Biochemist: What is the target, and where does the binder sit?

Structural biologist: It is a head-tail connector protein from Phascolarctobacterium succinatutens. Two helices of a 93-residue minibinder lie against a site of helices and loops, with both hydrophobic and charged side chains.

Biochemist: The target sequence is: MDELLAEVKLYLRLDGDIEDTLLTGMIKAAKQYLISASGKTKTADGKDIIDDELAKLGIKMLVSHWYDHRGTEWLGSGKTPAEIGYSFKVILAHITSSGDYIC

The starting binder is: SERGRRAREQIKDFLRWMIGQIRAGASKPEMLAFVVELEDQVEEWAKRTGDEALARRLLSRLEAVRRRVRRGDLSRETREEFARVAEDLIRAL

Structure prediction before any mutation:
């Protein structure tokens, strides 16, 4: 978790630890989303999917999407949430369909 | 302490964020992920405070939400029950 949290903060260009608890929650939710949406929990060689570099990139993208759209101003302004980016959808589709990942 | 107060406020912010996502139309896989995370937060809270009775009640309500979502019930009623559980935890923090 600490390593992935550091990777997410680098991906978001965040300094310090002021939002670490919030980000940790989002990271955990993104892991669960990936597992639920793909049906995959492991790589074919038995590694936990959350240790896979492609899966971690998907997690960073999903957390980045949620983080960028999380503010009360955004939700309270009446705007609809932005849809997740095409690149994440491609990653998810690959993990879902690839023989490199298993249930 | 300042660190402890900051951590509690971030937990509340995370819970409010999940409520916002649910109300805005979170998809089935998102709702299932959020149920797991709310369960984890209830369990962590119970470990810290020892209040097993509240935790048991909240987890029971979340299991009902999970069953509805798995059946495809993504209705306003299902979403609001998730939100009420999260709000009950926020009040206890």
């Amino acid at each position: 978790m600490d390593e992935l949290l550091a990777e997410v903060k680098l991906y978001l260009r965040l300094d310090g630890d002021i939002e670490d608890t919030l980000l940790t929650g989002m990271i955990k939710a993104a892991k669960q989303y990936l597992i639920s949406a793909s049906g995959k929990t492991k790589t074919a060689d038995g590694k936990d999917i959350i240790d896979d570099e492609l899966a971690k990139l998907g997690i960073k993208m999903l957390v980045s999407h949620w983080y960028d759209h999380r503010g009360t101003e955004w939700l309270g302004s009446g705007k609809t949430p932005a849809e997740i980016g095409y690149s994440f959808k491609v990653i998810l589709a690959h993990i879902t369909s690839s023989g490199d990942y298993i249930c | 302490s300042e660190r402890g107060r900051r951590a509690r406020e971030q937990i509340k912010d995370f819970l409010r964020w999940m409520i916002g996502q649910i109300r805005a139309g979170a998809s089935k896989p998102e709702m299932l992920a959020f149920v797991v995370e709310l369960e984890d937060q209830v369990e962590e809270w119970a470990k810290r405070t020892g209040d097993e009775a509240l935790a048991r009640r909240l987890l029971s309500r979340l299991e009902a939400v999970r069953r509805r979502v798995r059946r495809g019930d993504l209705s306003r009623e299902t979403r609001e029950e998730f939100a009420r559980v999260a709000e009950d935890l926020i009040r206890a923090l």

What do the outcomes rest on?

Structural biologist: Structures and outcomes alike are computed, and none has been checked by experiment.

Biochemist: The first trial mutates the binder's second helix. What does D40→E do?

Structural biologist: The predicted effect is negative. D40 only grazes target K28. Glutamate keeps the charge and adds reach, but the variant has no reliable pose to explain the loss.

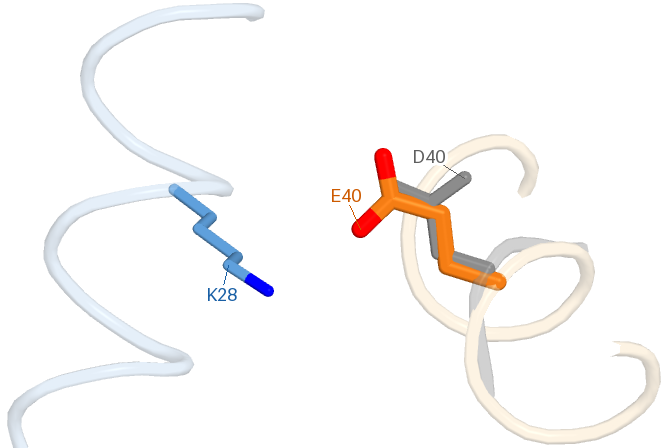
D40→E beside target K28, with the old side chain gray, the new one orange and the target blue. Each close-up shows one of several predicted models, with close polar atoms joined by dashes; a bond that most other predictions lack is treated as absent in the text.

Biochemist: And Q10→L, in the first helix?

Structural biologist: It is predicted to be strongly deleterious. Q10 hydrogen-bonds to the backbone of target I18, T21 and L22 and rests against E19 and T21. Leucine's side chain cannot make those bonds, which may be why the binder's placement becomes uncertain.

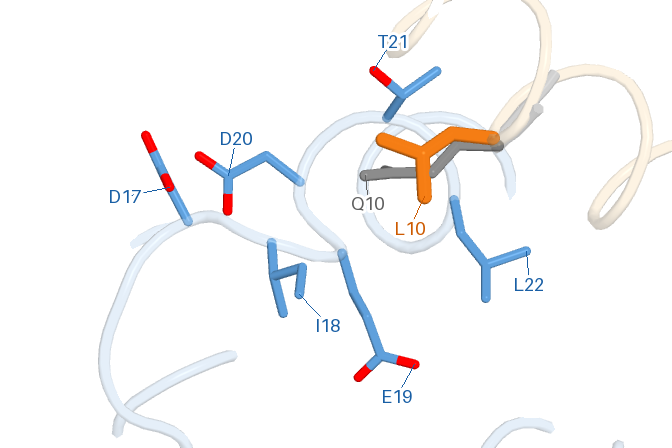
Q10→L laid onto the earlier pose, with target D17 through L22.

Biochemist: What about A33→L?

Structural biologist: The predicted effect is strongly negative. A33, in the second helix, sits against target Q32 and Y33. Leucine may be too bulky there, though no dependable pose confirms it.

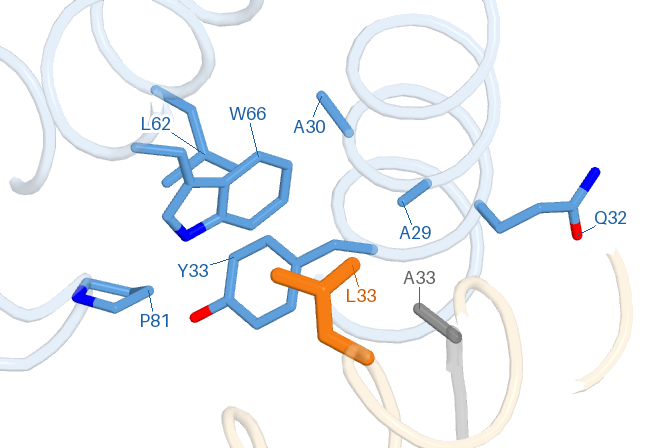
A33→L among target A29, Q32, Y33 and W66.

Biochemist: How does W17→R fare?

Structural biologist: It is predicted to be highly deleterious. From the first helix, W17 lies against target M26, W66 and R70. Arginine gives no convincing pose, plausibly because it removes a broad aromatic surface and brings positive charge near R70.

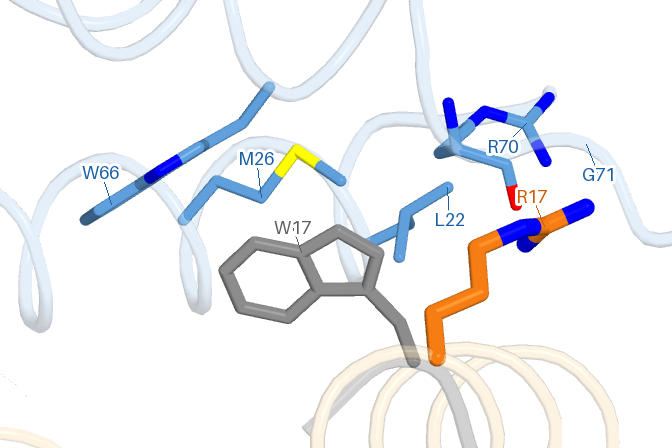
W17→R laid onto the earlier pose, near target M26, W66 and R70.

Biochemist: And A33→S?

Structural biologist: Its predicted effect is negative, though milder than leucine's, and the pose is uncertain. Serine adds a hydroxyl where alanine meets target Q32 and Y33. Together, the two mutations suggest this spot prefers something both small and nonpolar.

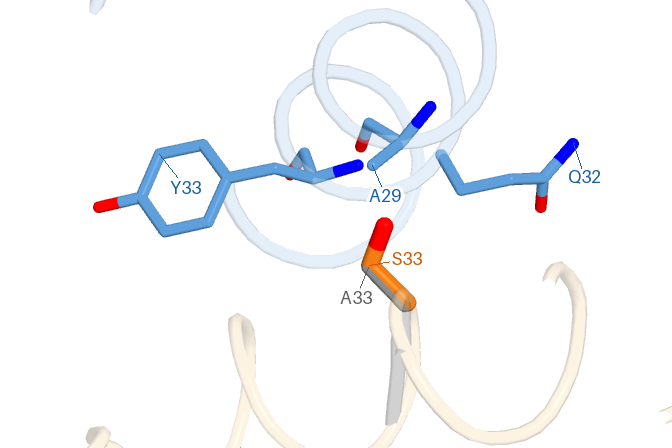
A33→S laid onto the earlier pose, with target A29, Q32 and Y33.

Biochemist: What happens with Q10→M?

Structural biologist: A large negative effect is predicted, with no settled placement. Methionine resembles glutamine in size but lacks the amide that bonds to the target backbone, so size alone seems insufficient.

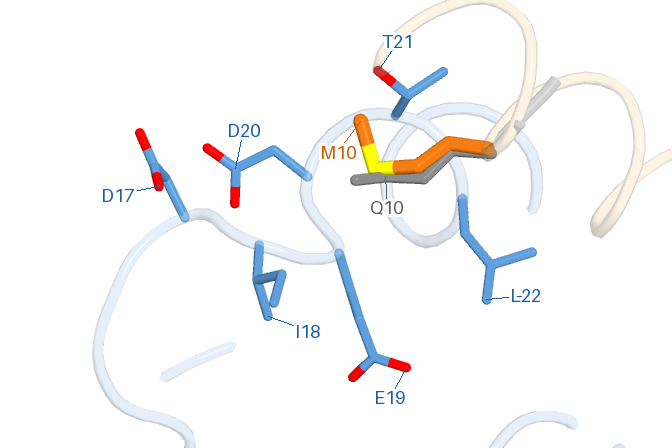
Q10→M laid onto the earlier pose, with target D17 through L22.

Biochemist: What about D13→T, in the first helix?

Structural biologist: It is predicted to be strongly beneficial. Aspartate hardly reaches target L22, whereas threonine packs against it, although binder P29 loses target A37. An uncharged side chain with a methyl group probably suits leucine better. This becomes the best design so far, and the mutation carries forward.

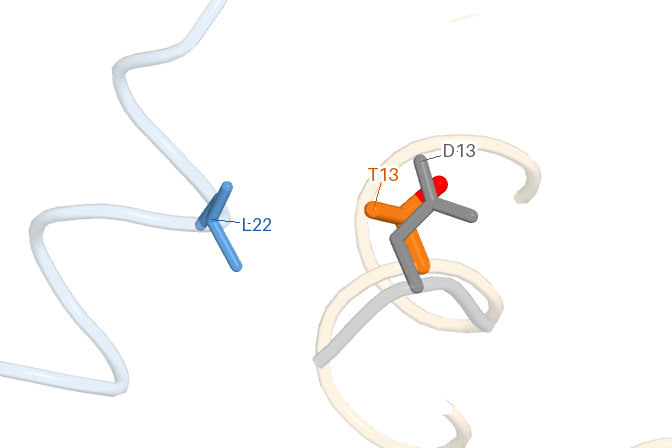
D13→T beside target L22.

Biochemist: On that background, what does Q10→T do?

Structural biologist: The predicted effect is strongly negative. Here Q10 hydrogen-bonds to target T21 and the backbone of I18 and T21. Threonine is polar but perhaps too short to substitute, and no trustworthy pose emerges.

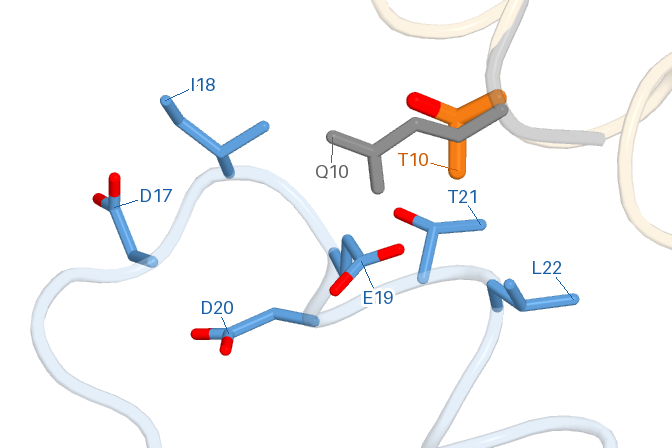
Q10→T laid onto the earlier pose, with target D17 through L22.

Biochemist: And L32→Y, in the second helix?

Structural biologist: It is predicted to be deleterious. Both side chains merely brush target S36, so the ring adds little. Meanwhile binder T13 loses its packing against target L22, which may account for the decline.

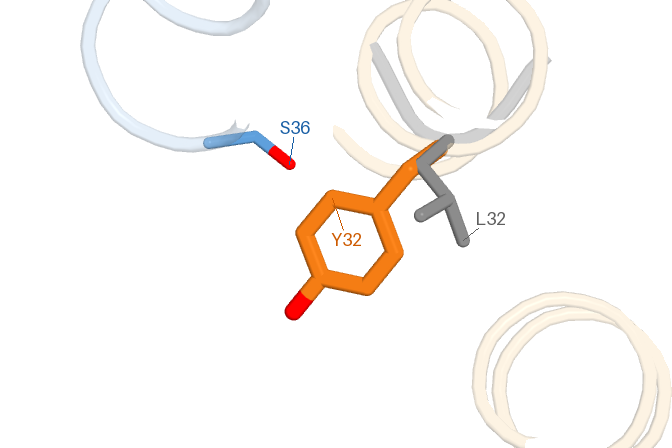
L32→Y beside target S36.

Biochemist: What about S27→M, in the loop between those helices?

Structural biologist: The predicted effect is large and negative, leaving the pose unresolved. S27 only skims target Y33, so its contacts don't explain this. Serine often caps the start of a helix, a role that could be lost here.

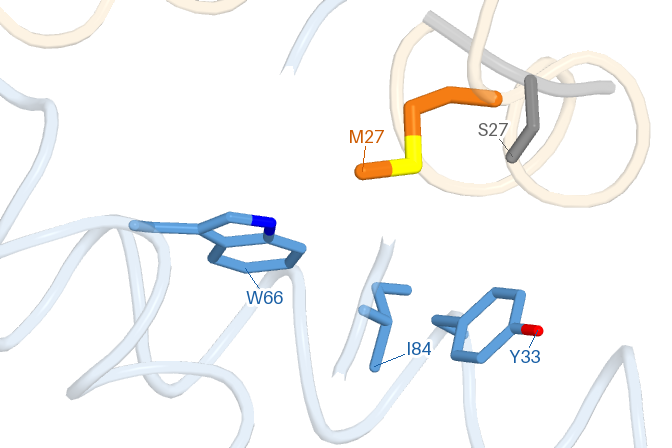
S27→M with target Y33, W66 and I84.

Biochemist: How does A7→I do?

Structural biologist: It is predicted to be neutral and is not kept. This first-helix position scarcely meets target T21 with either side chain. Binder P29 and A33 gain contacts with target A37 and A29, respectively, without evident benefit.

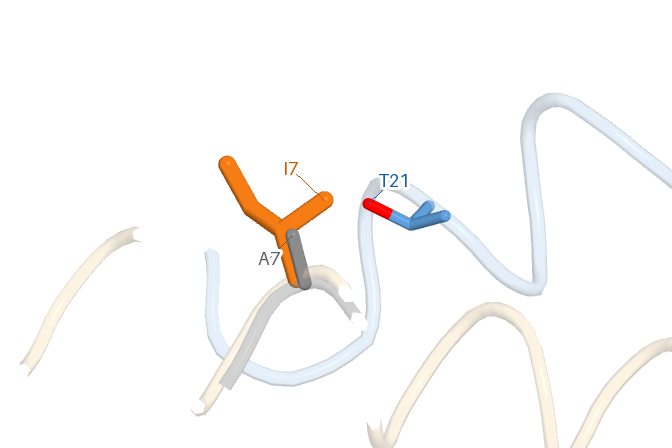
A7→I beside target T21.

Biochemist: And Q21→L, further along that helix?

Structural biologist: The predicted effect is negative. Glutamine lightly touches target W66 and H69, while leucine is just as marginal against W66 and L75. Binder P29 regains target A37, so the contacts offer no clear cause.

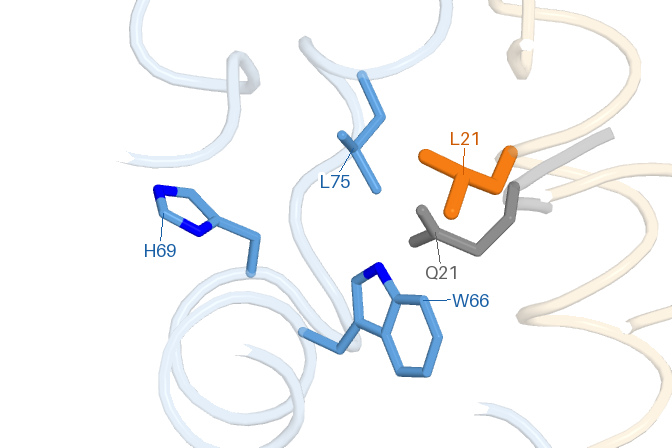
Q21→L with target W66, H69 and L75.

Biochemist: What does Q10→R do?

Structural biologist: It is predicted to be beneficial, and joins D13→T in the best design so far. Arginine still packs against target T21 but loses glutamine's hydrogen bonds, so those are not indispensable. Binder W17 replaces T13 against target L22, and binder A33 gains target A29. A long, positive side chain may suit the acidic target loop bearing D17 and E19, though R10 forms no salt bridge in this model.

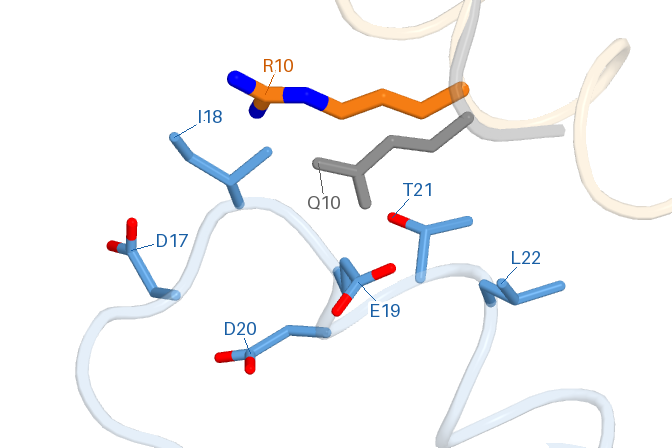
Q10→R with target D17 through L22.

Biochemist: What about F34→W, in the second helix?

Structural biologist: The predicted effect is neutral, so phenylalanine stays. The larger ring keeps target W66 but loses A29, and the pose shifts. Binder R3 gains a salt bridge to target D17, and binder R3 and R10 meet target I18. Packing lost at target T21, L22 and G25 may offset those gains.

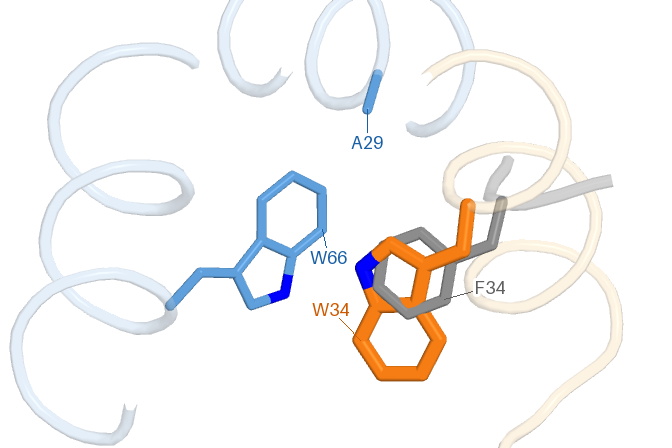
F34→W with target A29 and W66.

Biochemist: And V36→R, on the same helix?

Structural biologist: It is predicted to be deleterious. Either residue lies against target Q32, and binder A24 gains target E73, so the contacts leave the result unexplained.

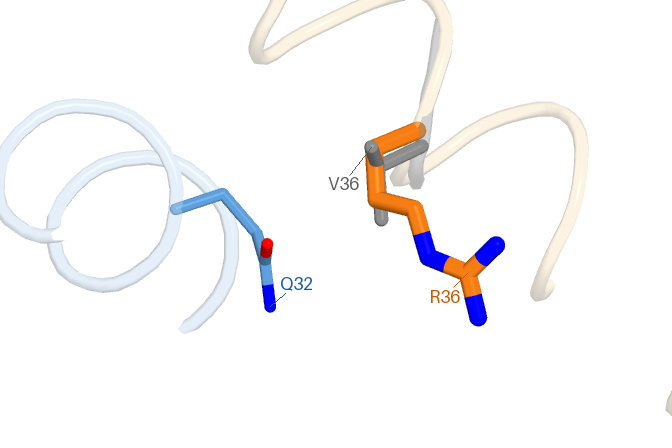
V36→R beside target Q32.

Biochemist: How does A24→Q fare?

Structural biologist: It is predicted to be neutral and is left behind. At the end of the first helix, alanine just grazes target P81, while glutamine reaches target E73. That peripheral contact apparently adds little.

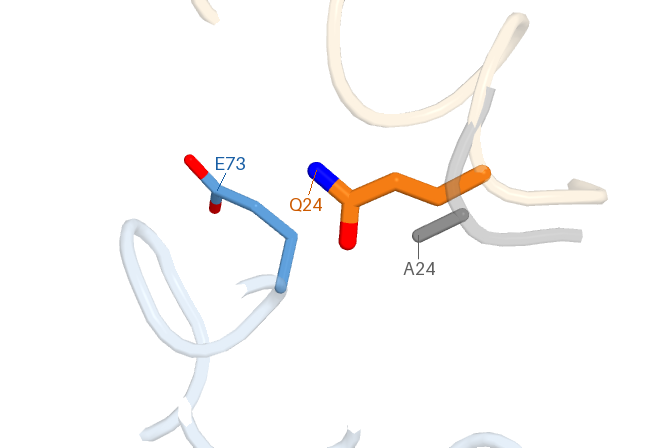
A24→Q beside target E73.

Biochemist: What does W17→R do on top of D13→T + Q10→R?

Structural biologist: Again the predicted effect is strongly negative, with no credible pose. W17 now contacts target L22, M26, W66 and R70, a largely hydrophobic patch that probably accommodates arginine poorly.

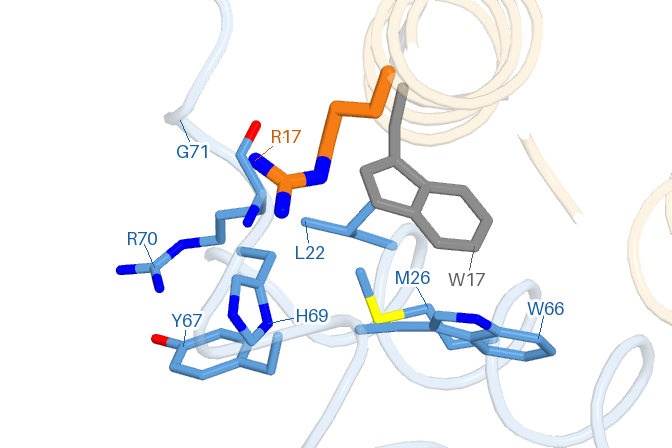
W17→R laid onto the earlier pose, near target L22, M26, W66 and R70.

Biochemist: And E37→F, in the second helix?

Structural biologist: The predicted effect is positive, and the mutation is kept. Glutamate rests against target K28 and A29, whereas phenylalanine covers L22, G25 and M26, plausibly burying nonpolar surface where glycine leaves room. The pose shifts: binder R3 meets target I18 and forms a salt bridge with D17, while binder R10 trades target T21 for a salt bridge with E19. Binder F14 and W17 lose target G25 and L22, respectively. The benefit may come from both the ring and the repositioning.

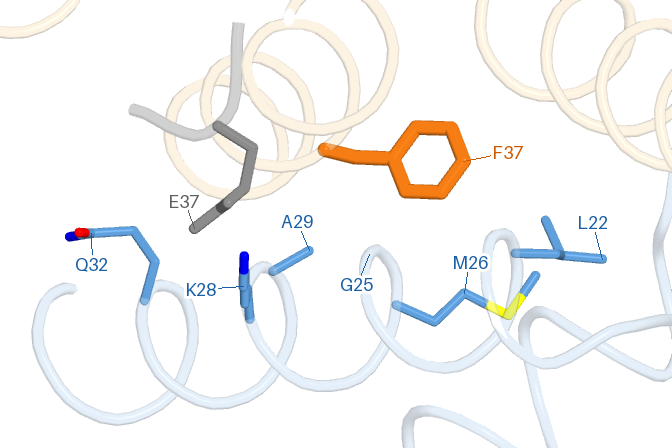
E37→F with target L22, G25, M26, K28, A29 and Q32.

Biochemist: Which design is best overall?

Structural biologist: D13→T + Q10→R + E37F, which is predicted to be far better than the start and has a confidently modelled interface. Its sequence is: SERGRRARERIKTFLRWMIGQIRAGASKPEMLAFVVFLEDQVEEWAKRTGDEALARRLLSRLEAVRRRVRRGDLSRETREEFARVAEDLIRAL

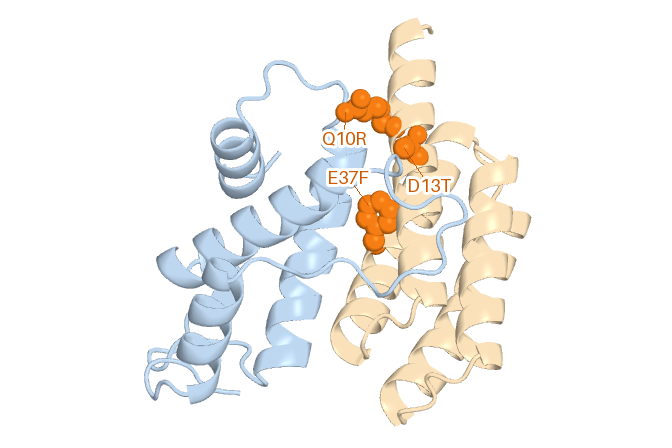
The final complex, with the target pale blue, the binder pale orange and the mutated side chains as orange spheres.

Biochemist: So what does this target want from a binder?

Structural biologist: The predictions favor an aromatic center: binder F14 and F37 over target L22 and M26, and binder F14, W17 and F34 around target W66. Beside it, they prefer small, nonpolar alanine at binder position 33, against target Y33. Threonine is favored over aspartate at binder position 13, which ends up against target R70 and G71.

At the rim, they favor complementary charges, with binder R3, R10 and D40 pairing with target D17, E19 and K28, although R10 also lies near the like charge of target R70. Binder position 10 seems to need length and polarity together: arginine does best, glutamine next, and leucine, methionine and threonine poorly.

In the binder, the predictions also disfavor arginine at 17 or 36, leucine or serine at 33, and glutamate at 40. Q21→L, S27→M and L32→Y are all predicted to be deleterious too, so a position with little target contact is not necessarily free to change.